Substitutions in a nanobody modelled against the L1 transposable element RRM domain-containing protein

Target, L1 transposable element RRM domain-containing protein: MENIEQRTEKTDEKVENIQQLMMKYEDRFKKIEEQIGQNDEKIGDIDTRLSEVKKGRSGPLGWEIDKSEFYLRFQNVKEEKGENLTKIMTEILAEALEITEEKMMDGMDEVFGVYTRYAARNNLPREVHIRFTKKIIKTQILQVAREKILKYKDKEIVVLKQVPRRVREMRREYLFLTCF

Starting nanobody binder, numbered sequentially along the chain: QVQLVESGGGSVQAGGSLRLSCAASGRTLSDYDVAWFRQAPGKERENVAVIVAGDDSTYYAESVKGRFTISRDNAKNTVYLQMNSLKPEDTAVYYCAALVPEDDSEYIESEFQYWGQGTQVTVSS

The predicted pose of the binder on its target:
Amino acid sequence: MENIEQRTEKTDEKVENIQQLMMKYEDRFKKIEEQIGQNDEKIGDIDTRLSEVKKGRSGPLGWEIDKSEFYLRFQNVKEEKGENLTKIMTEILAEALEITEEKMMDGMDEVFGVYTRYAARNNLPREVHIRFTKKIIKTQILQVAREKILKYKDKEIVVLKQVPRRVREMRREYLFLTCF
Amino acid sequence: QVQLVESGGGSVQAGGSLRLSCAASGRTLSDYDVAWFRQAPGKERENVAVIVAGDDSTYYAESVKGRFTISRDNAKNTVYLQMNSLKPEDTAVYYCAALVPEDDSEYIESEFQYWGQGTQVTVSS
Repeated sequence: MENIEQRTEKTDEKVENIQQLMMKYEDRFKKIEEQIGQNDEKIGDIDTRLSEVKKGRSGPLGWEIDKSEFYLRFQNVKEEKGENLTKIMTEILAEALEITEEKMMDGMDEVFGVYTRYAARNNLPREVHIRFTKKIIKTQILQVAREKILKYKDKEIVVLKQVPRRVREMRREYLFLTCF
Repeated sequence: QVQLVESGGGSVQAGGSLRLSCAASGRTLSDYDVAWFRQAPGKERENVAVIVAGDDSTYYAESVKGRFTISRDNAKNTVYLQMNSLKPEDTAVYYCAALVPEDDSEYIESEFQYWGQGTQVTVSS
């Protein structure tokens, strides 16, 4: 008799506790639904940005522009039989930037020679093209080249930005039209 | 519209010579920068020699300098590659290519608009 009233009160407390837990889970589900909604909006924004990047990058101009942002051209680097262009350019640029050769080499992805019409007509050596791992390295080299004279084998080196082929073609068409 | 046809390929022993011809039809080659490229098995296509429109300035890859000579005969609308002192490493398919010259033209494969079908050169030791 005496314990029936106590057991009823204890059951009522358990029901109240279950109800509070259910309300907490409902709050959690509501917060999760809000987070899913925010993530869906974020995913939609990412899809839109990805579409814009793919559209720009999938066109010939987009690929040419993206490539050129990491490249510099170097003119008047003396050509020698059996040369190691990577070693040559690492030594030149490491000295110019006042960094170690190891650090400079880590900043360079590709180093190669390119033969040009201008060089052929003027009896000049091939250009040296370098793809850098980061745009900041390219920018630092351009800045140093404006402040110092870079030399190799007693010849001044000319440092140039790479202009994408498609942009060069468009500029030529524009100049043709303006001349007529 | 220029069509290029290579000829003169074949087999030769090391130390021998071959002369490749690149005959054009449709348009005159005198207005084009003309190059020879080669592709050895398993390697990328490489530029071997160029002759520049107008002044006929020439360029040679270091690996062939002094052994190969590029020349132009405008009367025959033909460009030649004379290959002397041939080595086994010269074994490749040789391609003639032409581009419409621009002041900033680069002599890489993607800049050439017109290509021949190629002619095989095999140099045995």

All structures and binding effects below, however plausible, were computed rather than measured.

1. The first mutant, Glu102Gln/Ser105Leu/Ser110Tyr, altered the binder's CDR3. Glu102 had formed a salt bridge with target Arg172, Ser105 had been paired backbone to backbone with target Arg117, and Ser110 had made a backbone hydrogen bond to target Arg165. Our model estimated that the swaps greatly diminished binding, so the starting design remained the parent sequence. No reliable complex emerged; bulky replacements for the small serines may have crowded the loop.

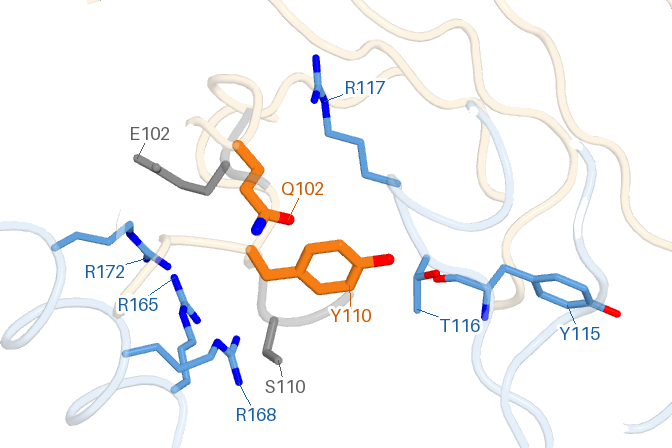
Ser110Tyr and Glu102Gln near target Arg117, Arg165, Arg168 and Arg172, with old side chains gray, new ones orange and target residues blue. In every panel, a dashed line is a polar contact in that particular model; the text goes by what most predictions agree on, which may be fewer bonds.

2. Ser57Phe/Pro101Tyr/Tyr107Phe spanned CDR2 and CDR3. Ser57 had grazed target Ala120 and Arg121, Pro101 had rested on target Arg117, and Tyr107 had covered target residues 115–117, hydrogen bonding to the Tyr115 backbone. This mutant's predicted binding fell far below that of the parent sequence. Its placement was uncertain. Phenylalanine retains the ring and backbone of Tyr107, so losing the rigid proline was a plausible cause, though not an isolated one.

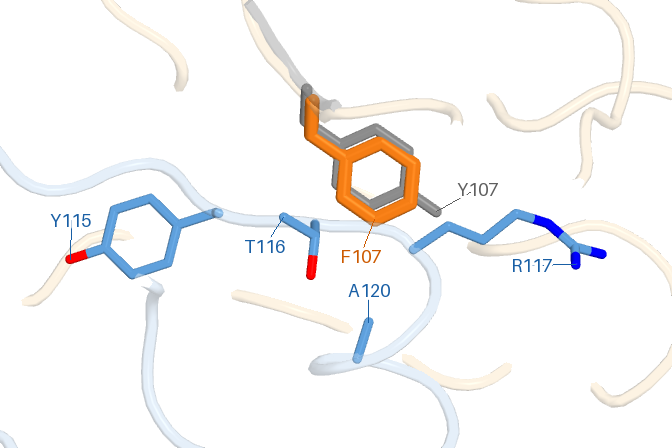
Tyr107Phe beside target Tyr115, Thr116, Arg117 and Ala120.

3. In Val52Glu/Tyr59Ser/Asp104Pro, the CDR2 residue Val52 had lain against target Arg117 and Arg121, Tyr59 had touched and hydrogen bonded to target Tyr115, and Asp104 in CDR3 had paired with target Arg168. The predicted effect was much weaker binding, and the mutant was discarded. The model could not dock it convincingly. Proline removed a charge and constrained the backbone, while glutamate may have suited the arginines' hydrocarbon stems less well than valine.

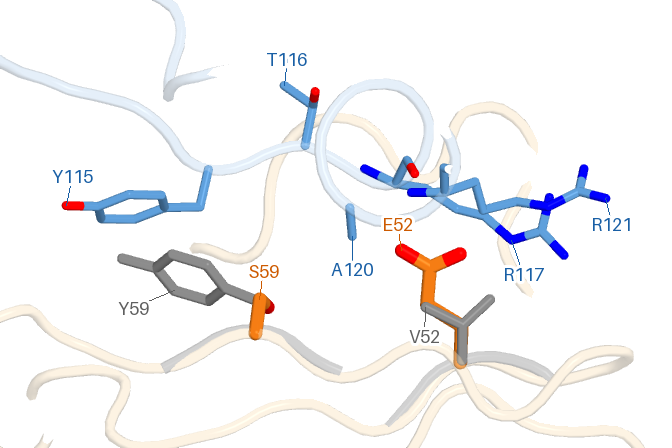
Val52Glu and Tyr59Ser near target Tyr115, Arg117 and Arg121.

4. Ala53Arg/Tyr107Phe/Glu111Gly changed Ala53 in CDR2, which had brushed target Arg117, together with the Tyr107 ring and Glu111, a CDR3 salt-bridge partner of target Arg165 and Arg168. These charge-shifting swaps sharply weakened predicted binding and were not kept. No dependable binding geometry resulted. Adding a positive charge and removing a negative one probably both disfavored this arginine-rich surface.

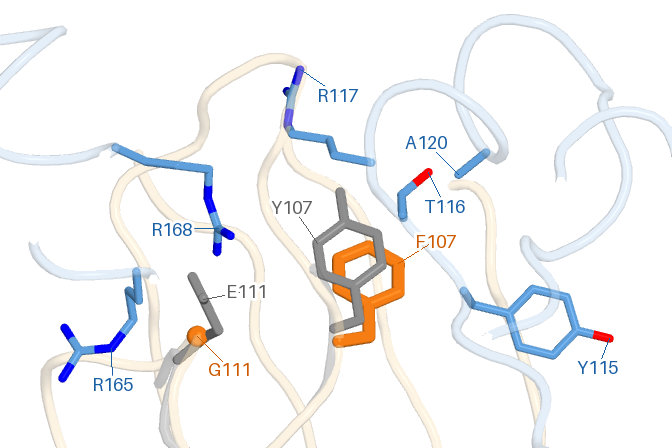
Tyr107Phe and Glu111Gly with target Tyr115, Arg117, Arg165 and Arg168.

5. Pro101Gln/Glu102Trp/Asp104Glu replaced CDR3 residues that had contacted target Arg117, Arg172 and Arg168, respectively. The model estimated a large loss of binding, leaving the parent sequence in place. The complex was poorly defined. Glutamate preserved the charge at binder position 104, but its extra length, the bulky tryptophan or the missing proline could each have disturbed the loop.

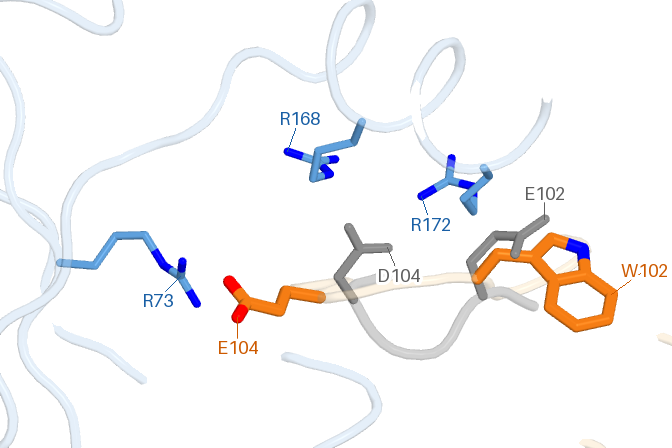
Glu102Trp and Asp104Glu near target Arg73, Arg168 and Arg172.

6. Glu102Trp/Asp104Trp/Glu111Trp exchanged CDR3 acids that had formed salt bridges with target Arg165, Arg168 and Arg172. In the prediction, this mutant underperformed the parent sequence by a wide margin and had no settled position on the target. Tryptophan can stack against arginine, but such stacking apparently could not offset the lost charge and added bulk.

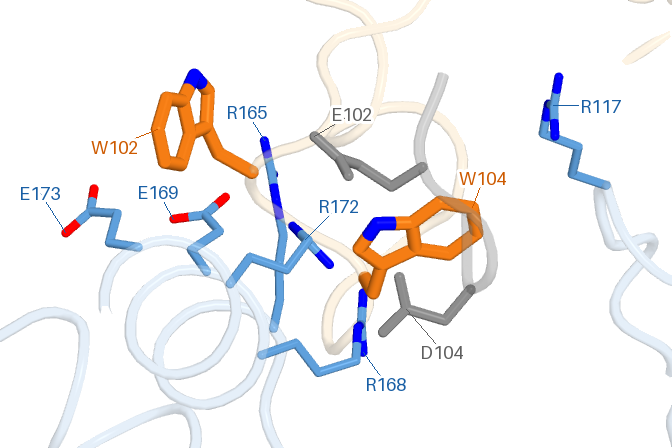
Glu102Trp and Asp104Trp near target Arg165, Arg168, Glu169 and Arg172.

7. Ala53Ser/Leu99Ile/Ser110Gly involved Ala53, at the edge of target Arg117; Leu99, a CDR3 residue without a persistent contact; and Ser110, hydrogen bonded to target Arg165. The expected effect was binding neither stronger nor weaker, and the parent sequence was retained. Ser53 gained a hydrogen bond to target Arg117, Ile99 remained uninvolved, and Gly110 only skimmed target Arg165. Binder Asp103 also paired with target Arg117, and binder Ile108 settled against target Val114. Gains and losses may have cancelled.

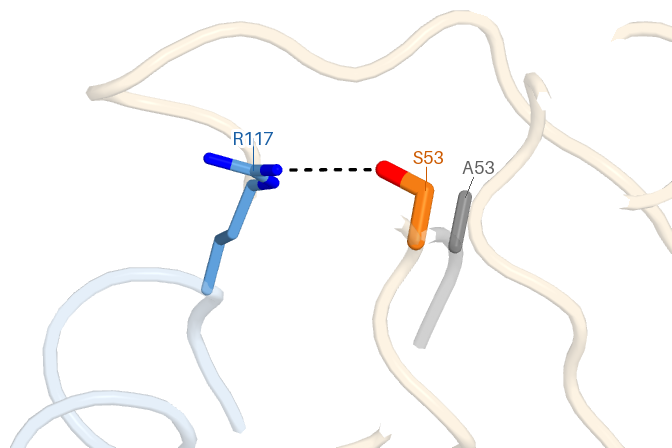
Ala53Ser beside target Arg117.

8. Val52Ile/Ile108Thr/Ser110Gly combined the same glycine swap with changes to Val52, which had leaned on target Arg117 and Arg121, and Ile108 in CDR3, which had scarcely reached target Val114. These modest changes in size left predicted binding about as it was and were not adopted. Ile52 additionally reached target Ala120, Thr108 fitted against target Val114, and binder Glu106 paired with target Arg168. Gly110 again gave up the hydrogen bond, which therefore seemed dispensable.

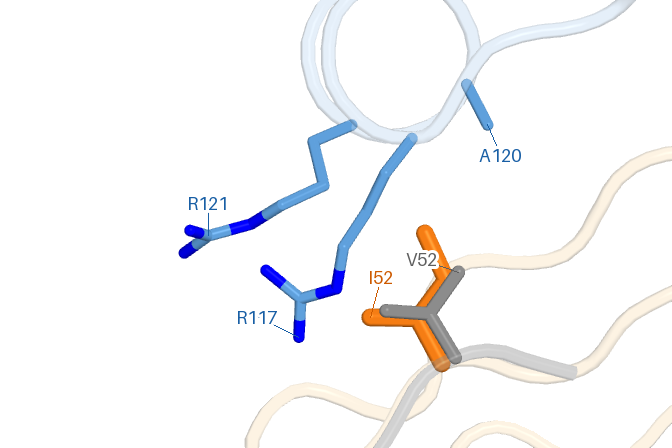
Val52Ile with target Arg117, Ala120 and Arg121.

9. In Asp55Trp/Asp104Glu/Ser110Glu, Asp55 of CDR2 had been paired with target Arg121, Asp104 with target Arg168, and Ser110 had bonded through a backbone group to target Arg165. Our model estimated that binding dropped steeply, and the mutant was set aside. No trustworthy structure was obtained. Net charge was unchanged, suggesting that the placement and size of the acids mattered as well as their number.

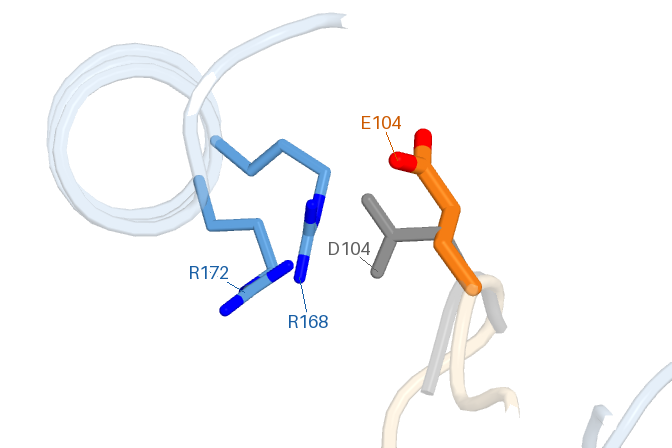
Asp104Glu near target Arg168 and Arg172.

10. Tyr59Ser/Val100Asp/Glu102Leu replaced Tyr59, the partner of target Tyr115; Val100, a CDR3 residue with no lasting contact; and Glu102, the partner of target Arg172. This mutant's computed binding far outperformed that of the parent sequence, which it replaced. Leu102 nestled among target Arg165, Arg168, Glu169 and Arg172, Asp100 made a backbone hydrogen bond to target Arg165, and Ser59 kept only slight contact. Binder Ser57, Glu62 and Leu99 picked up contacts with target Arg121, Tyr115 and Arg165, respectively. Leucine probably suited the hydrocarbon stems along this target helix, although no swap was tested alone. Tyr59Ser was evidently tolerable here, shifting suspicion in mutant 3 toward the other swaps.

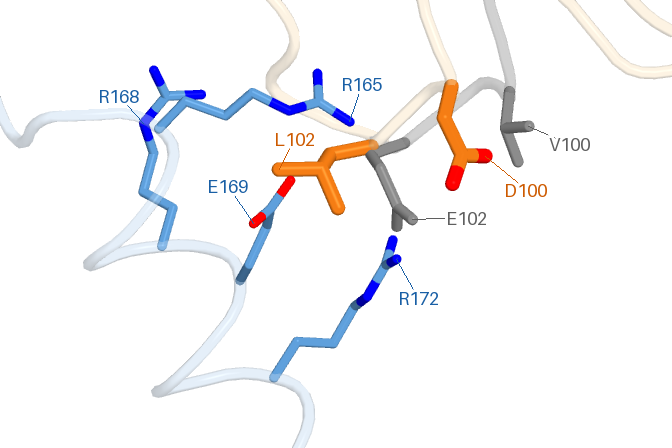
Glu102Leu and Val100Asp with target Arg165, Arg168, Glu169 and Arg172.

11. Asp33His/Ser57Asn/Ser105Pro touched every CDR. Asp33 in CDR1 had formed a salt bridge with target Arg117, Ser57 had rested on target Arg121, and Ser105 had hydrogen bonded to target Arg165 and the Arg117 backbone. The computed effect was far weaker binding, so mutant 10 remained the parent sequence. Docking was inconclusive. Histidine removed a negative charge, and proline, lacking an amide hydrogen, may have disrupted the backbone pairing.

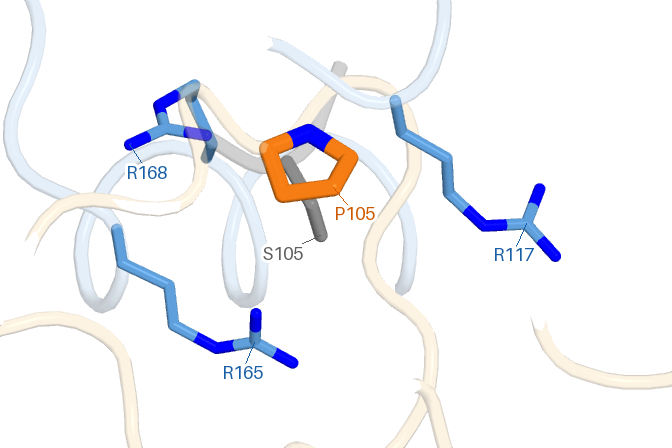
Ser105Pro near target Arg117, Arg165 and Arg168.

12. Asp33Gln/Val52Gln/Leu102Tyr changed Asp33 and Val52, both in contact with target Arg117, and Leu102, which had lain along the target helix from Arg165 to Arg172. These larger side chains markedly weakened modelled binding and were dropped. No credible arrangement was found. Glutamine could supply neither the aspartate's charge nor the valine's nonpolar surface, and tyrosine may have been too large for the leucine site.

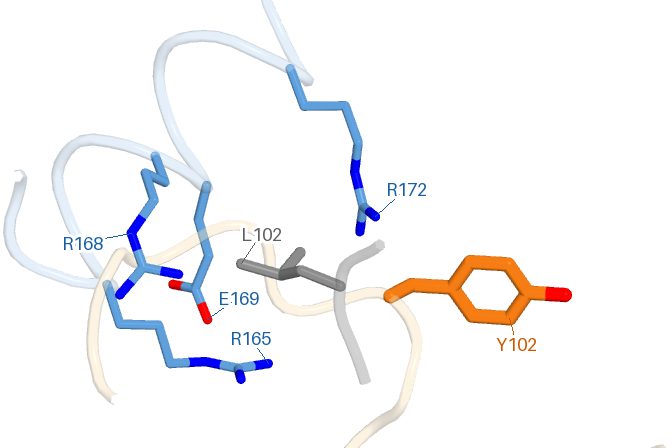
Leu102Tyr among target Arg165, Arg168, Glu169 and Arg172.

13. In Pro101Gly/Asp104Asn/Glu106Arg, all within CDR3, Pro101 had abutted target Arg117 and Asp104 had paired with target Arg168. Glu106 had bridged to target Arg73 and touched target Val114, while lying near the like-charged target Glu127. The model estimated greatly diminished binding, and the parent sequence stood. The mutant could not be placed reliably. Any attraction to target Glu127 was probably outweighed by a more flexible, more positive loop facing arginines.

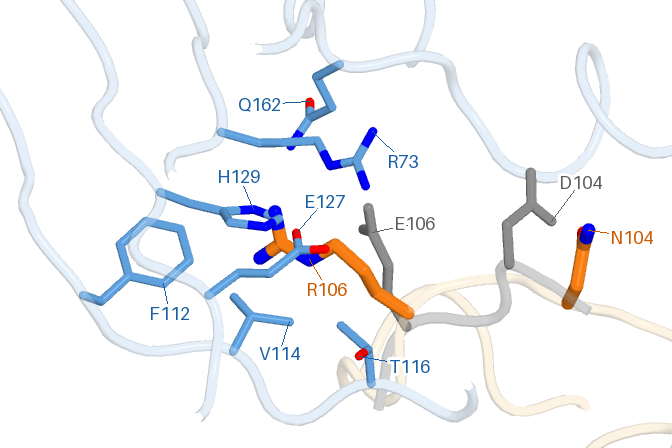
Glu106Arg and Asp104Asn near target Arg73, Val114 and Glu127.

14. Leu99Ile/Asp100Ala/Ser110Gly altered CDR3 residues Leu99 and Asp100, which had both contacted target Arg165, and Ser110, which by then had no stable partner. This mutant outperformed the parent sequence in predicted binding and took its place. Ile99 and Ala100 both lay against target Arg172, the latter adding a backbone hydrogen bond, while Gly110 made only glancing contact. Binder Asp104 gained a salt bridge to target Arg171 but lost its backbone bond to Arg168, and binder Leu102 left target Arg165 and Glu169. The loop appeared to have shifted along the helix. Since Leu99Ile and Ser110Gly had accompanied no gain in mutant 7, the benefit may have depended on alanine or on the swaps inherited from mutant 10.

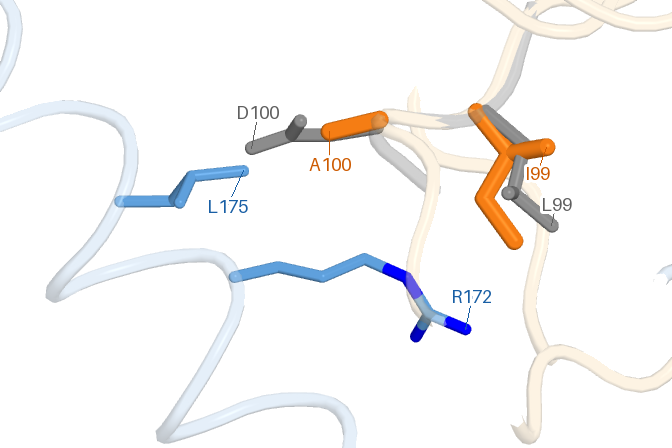
Asp100Ala and Leu99Ile with target Arg172 and Leu175.

15. Ser59Lys/Asp103Gln/Ser105Leu replaced Ser59, which had sat against target Ala120; Asp103, salt bridged to target Arg117; and Ser105, hydrogen bonded to target Arg172 and the Arg117 backbone. The predicted effect was much weaker binding, so mutant 14 stayed the parent sequence. The interface was left unresolved. The binder had become more positive and, as in mutant 1, leucine may have crowded position 105.

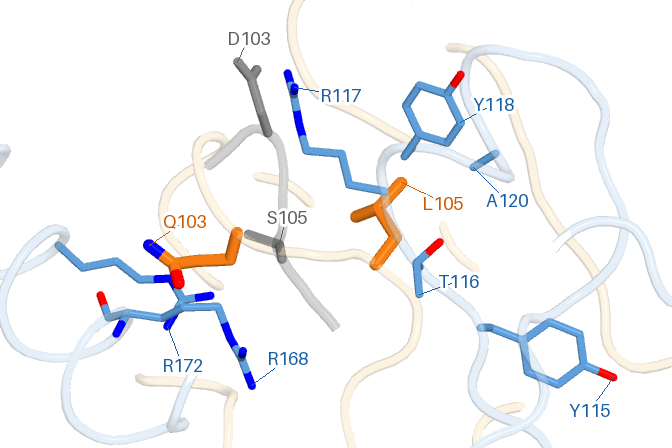
Ser105Leu and Asp103Gln near target Arg117, Arg168 and Arg172.

16. In Pro101Phe/Leu102Ile/Asp104Glu, Pro101 had adjoined target Arg117, Leu102 had lain against target Arg168, Arg171 and Arg172, and Asp104 had paired with target Arg171. These charge-preserving CDR3 swaps severely weakened predicted binding and were not retained. No convincing complex formed in the model. A change in loop shape was a possible cause, as every mutant altering binder Pro101 or Asp104 had fared similarly.

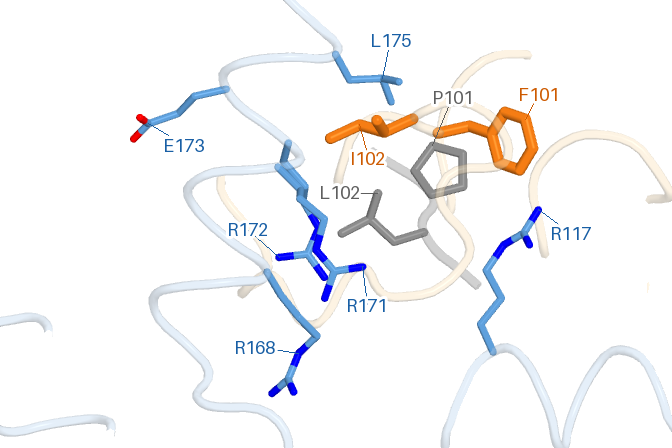
Leu102Ile and Pro101Phe near target Arg117, Arg168, Arg171 and Arg172.

17. Arg27Ile/Ser105His/Ile108Met changed Arg27 in CDR1, which had touched target Phe176; Ser105, the partner of target Arg117 and Arg172; and Ile108, which had rested on target Val114. Our model estimated a large fall in binding, and the parent sequence was kept. The mutant's orientation was uncertain. Histidine may have been too bulky at position 105, though the other swaps could not be excluded.

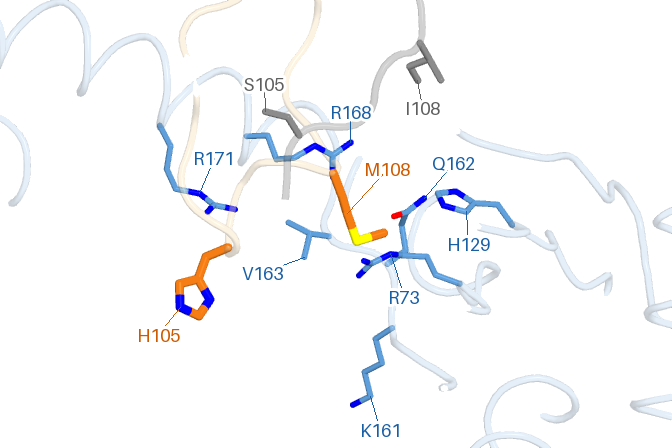
Ile108Met and Ser105His near target Arg73, His129, Arg168 and Arg171.

The best design was mutant 14, carrying Tyr59Ser/Leu99Ile/Val100Ala/Glu102Leu/Ser110Gly relative to the start. Its predicted binding was far better than that of the starting design, with moderate confidence in the modelled interface.

Final sequence: QVQLVESGGGSVQAGGSLRLSCAASGRTLSDYDVAWFRQAPGKERENVAVIVAGDDSTSYAESVKGRFTISRDNAKNTVYLQMNSLKPEDTAVYYCAAIAPLDDSEYIEGEFQYWGQGTQVTVSS

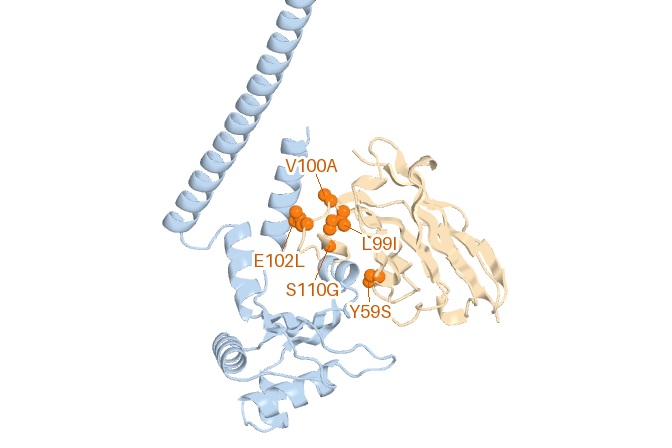
The final complex, with the target pale blue, the binder pale orange and side chains differing from the start shown as orange spheres.

Overall, the predictions favored well-placed acids facing the target's arginines: binder Asp33 and Asp103 at Arg117, Asp55 at Arg121, Asp104 at Arg171, and Glu106 and Glu111 at Arg168. They also favored compact nonpolar residues against arginine stems, notably binder Val52, Ile99, Ala100 and Leu102, with Pro101 retained. Binder Ser105 and Tyr107 supplied backbone pairing with target Arg117 and Tyr115, while serine sufficed at binder position 59 and glycine at 110. The changes to avoid were added positive charge, new aromatic bulk in CDR3, and replacement of binder Pro101, Asp104 or Ser105, although each was assessed only alongside other swaps.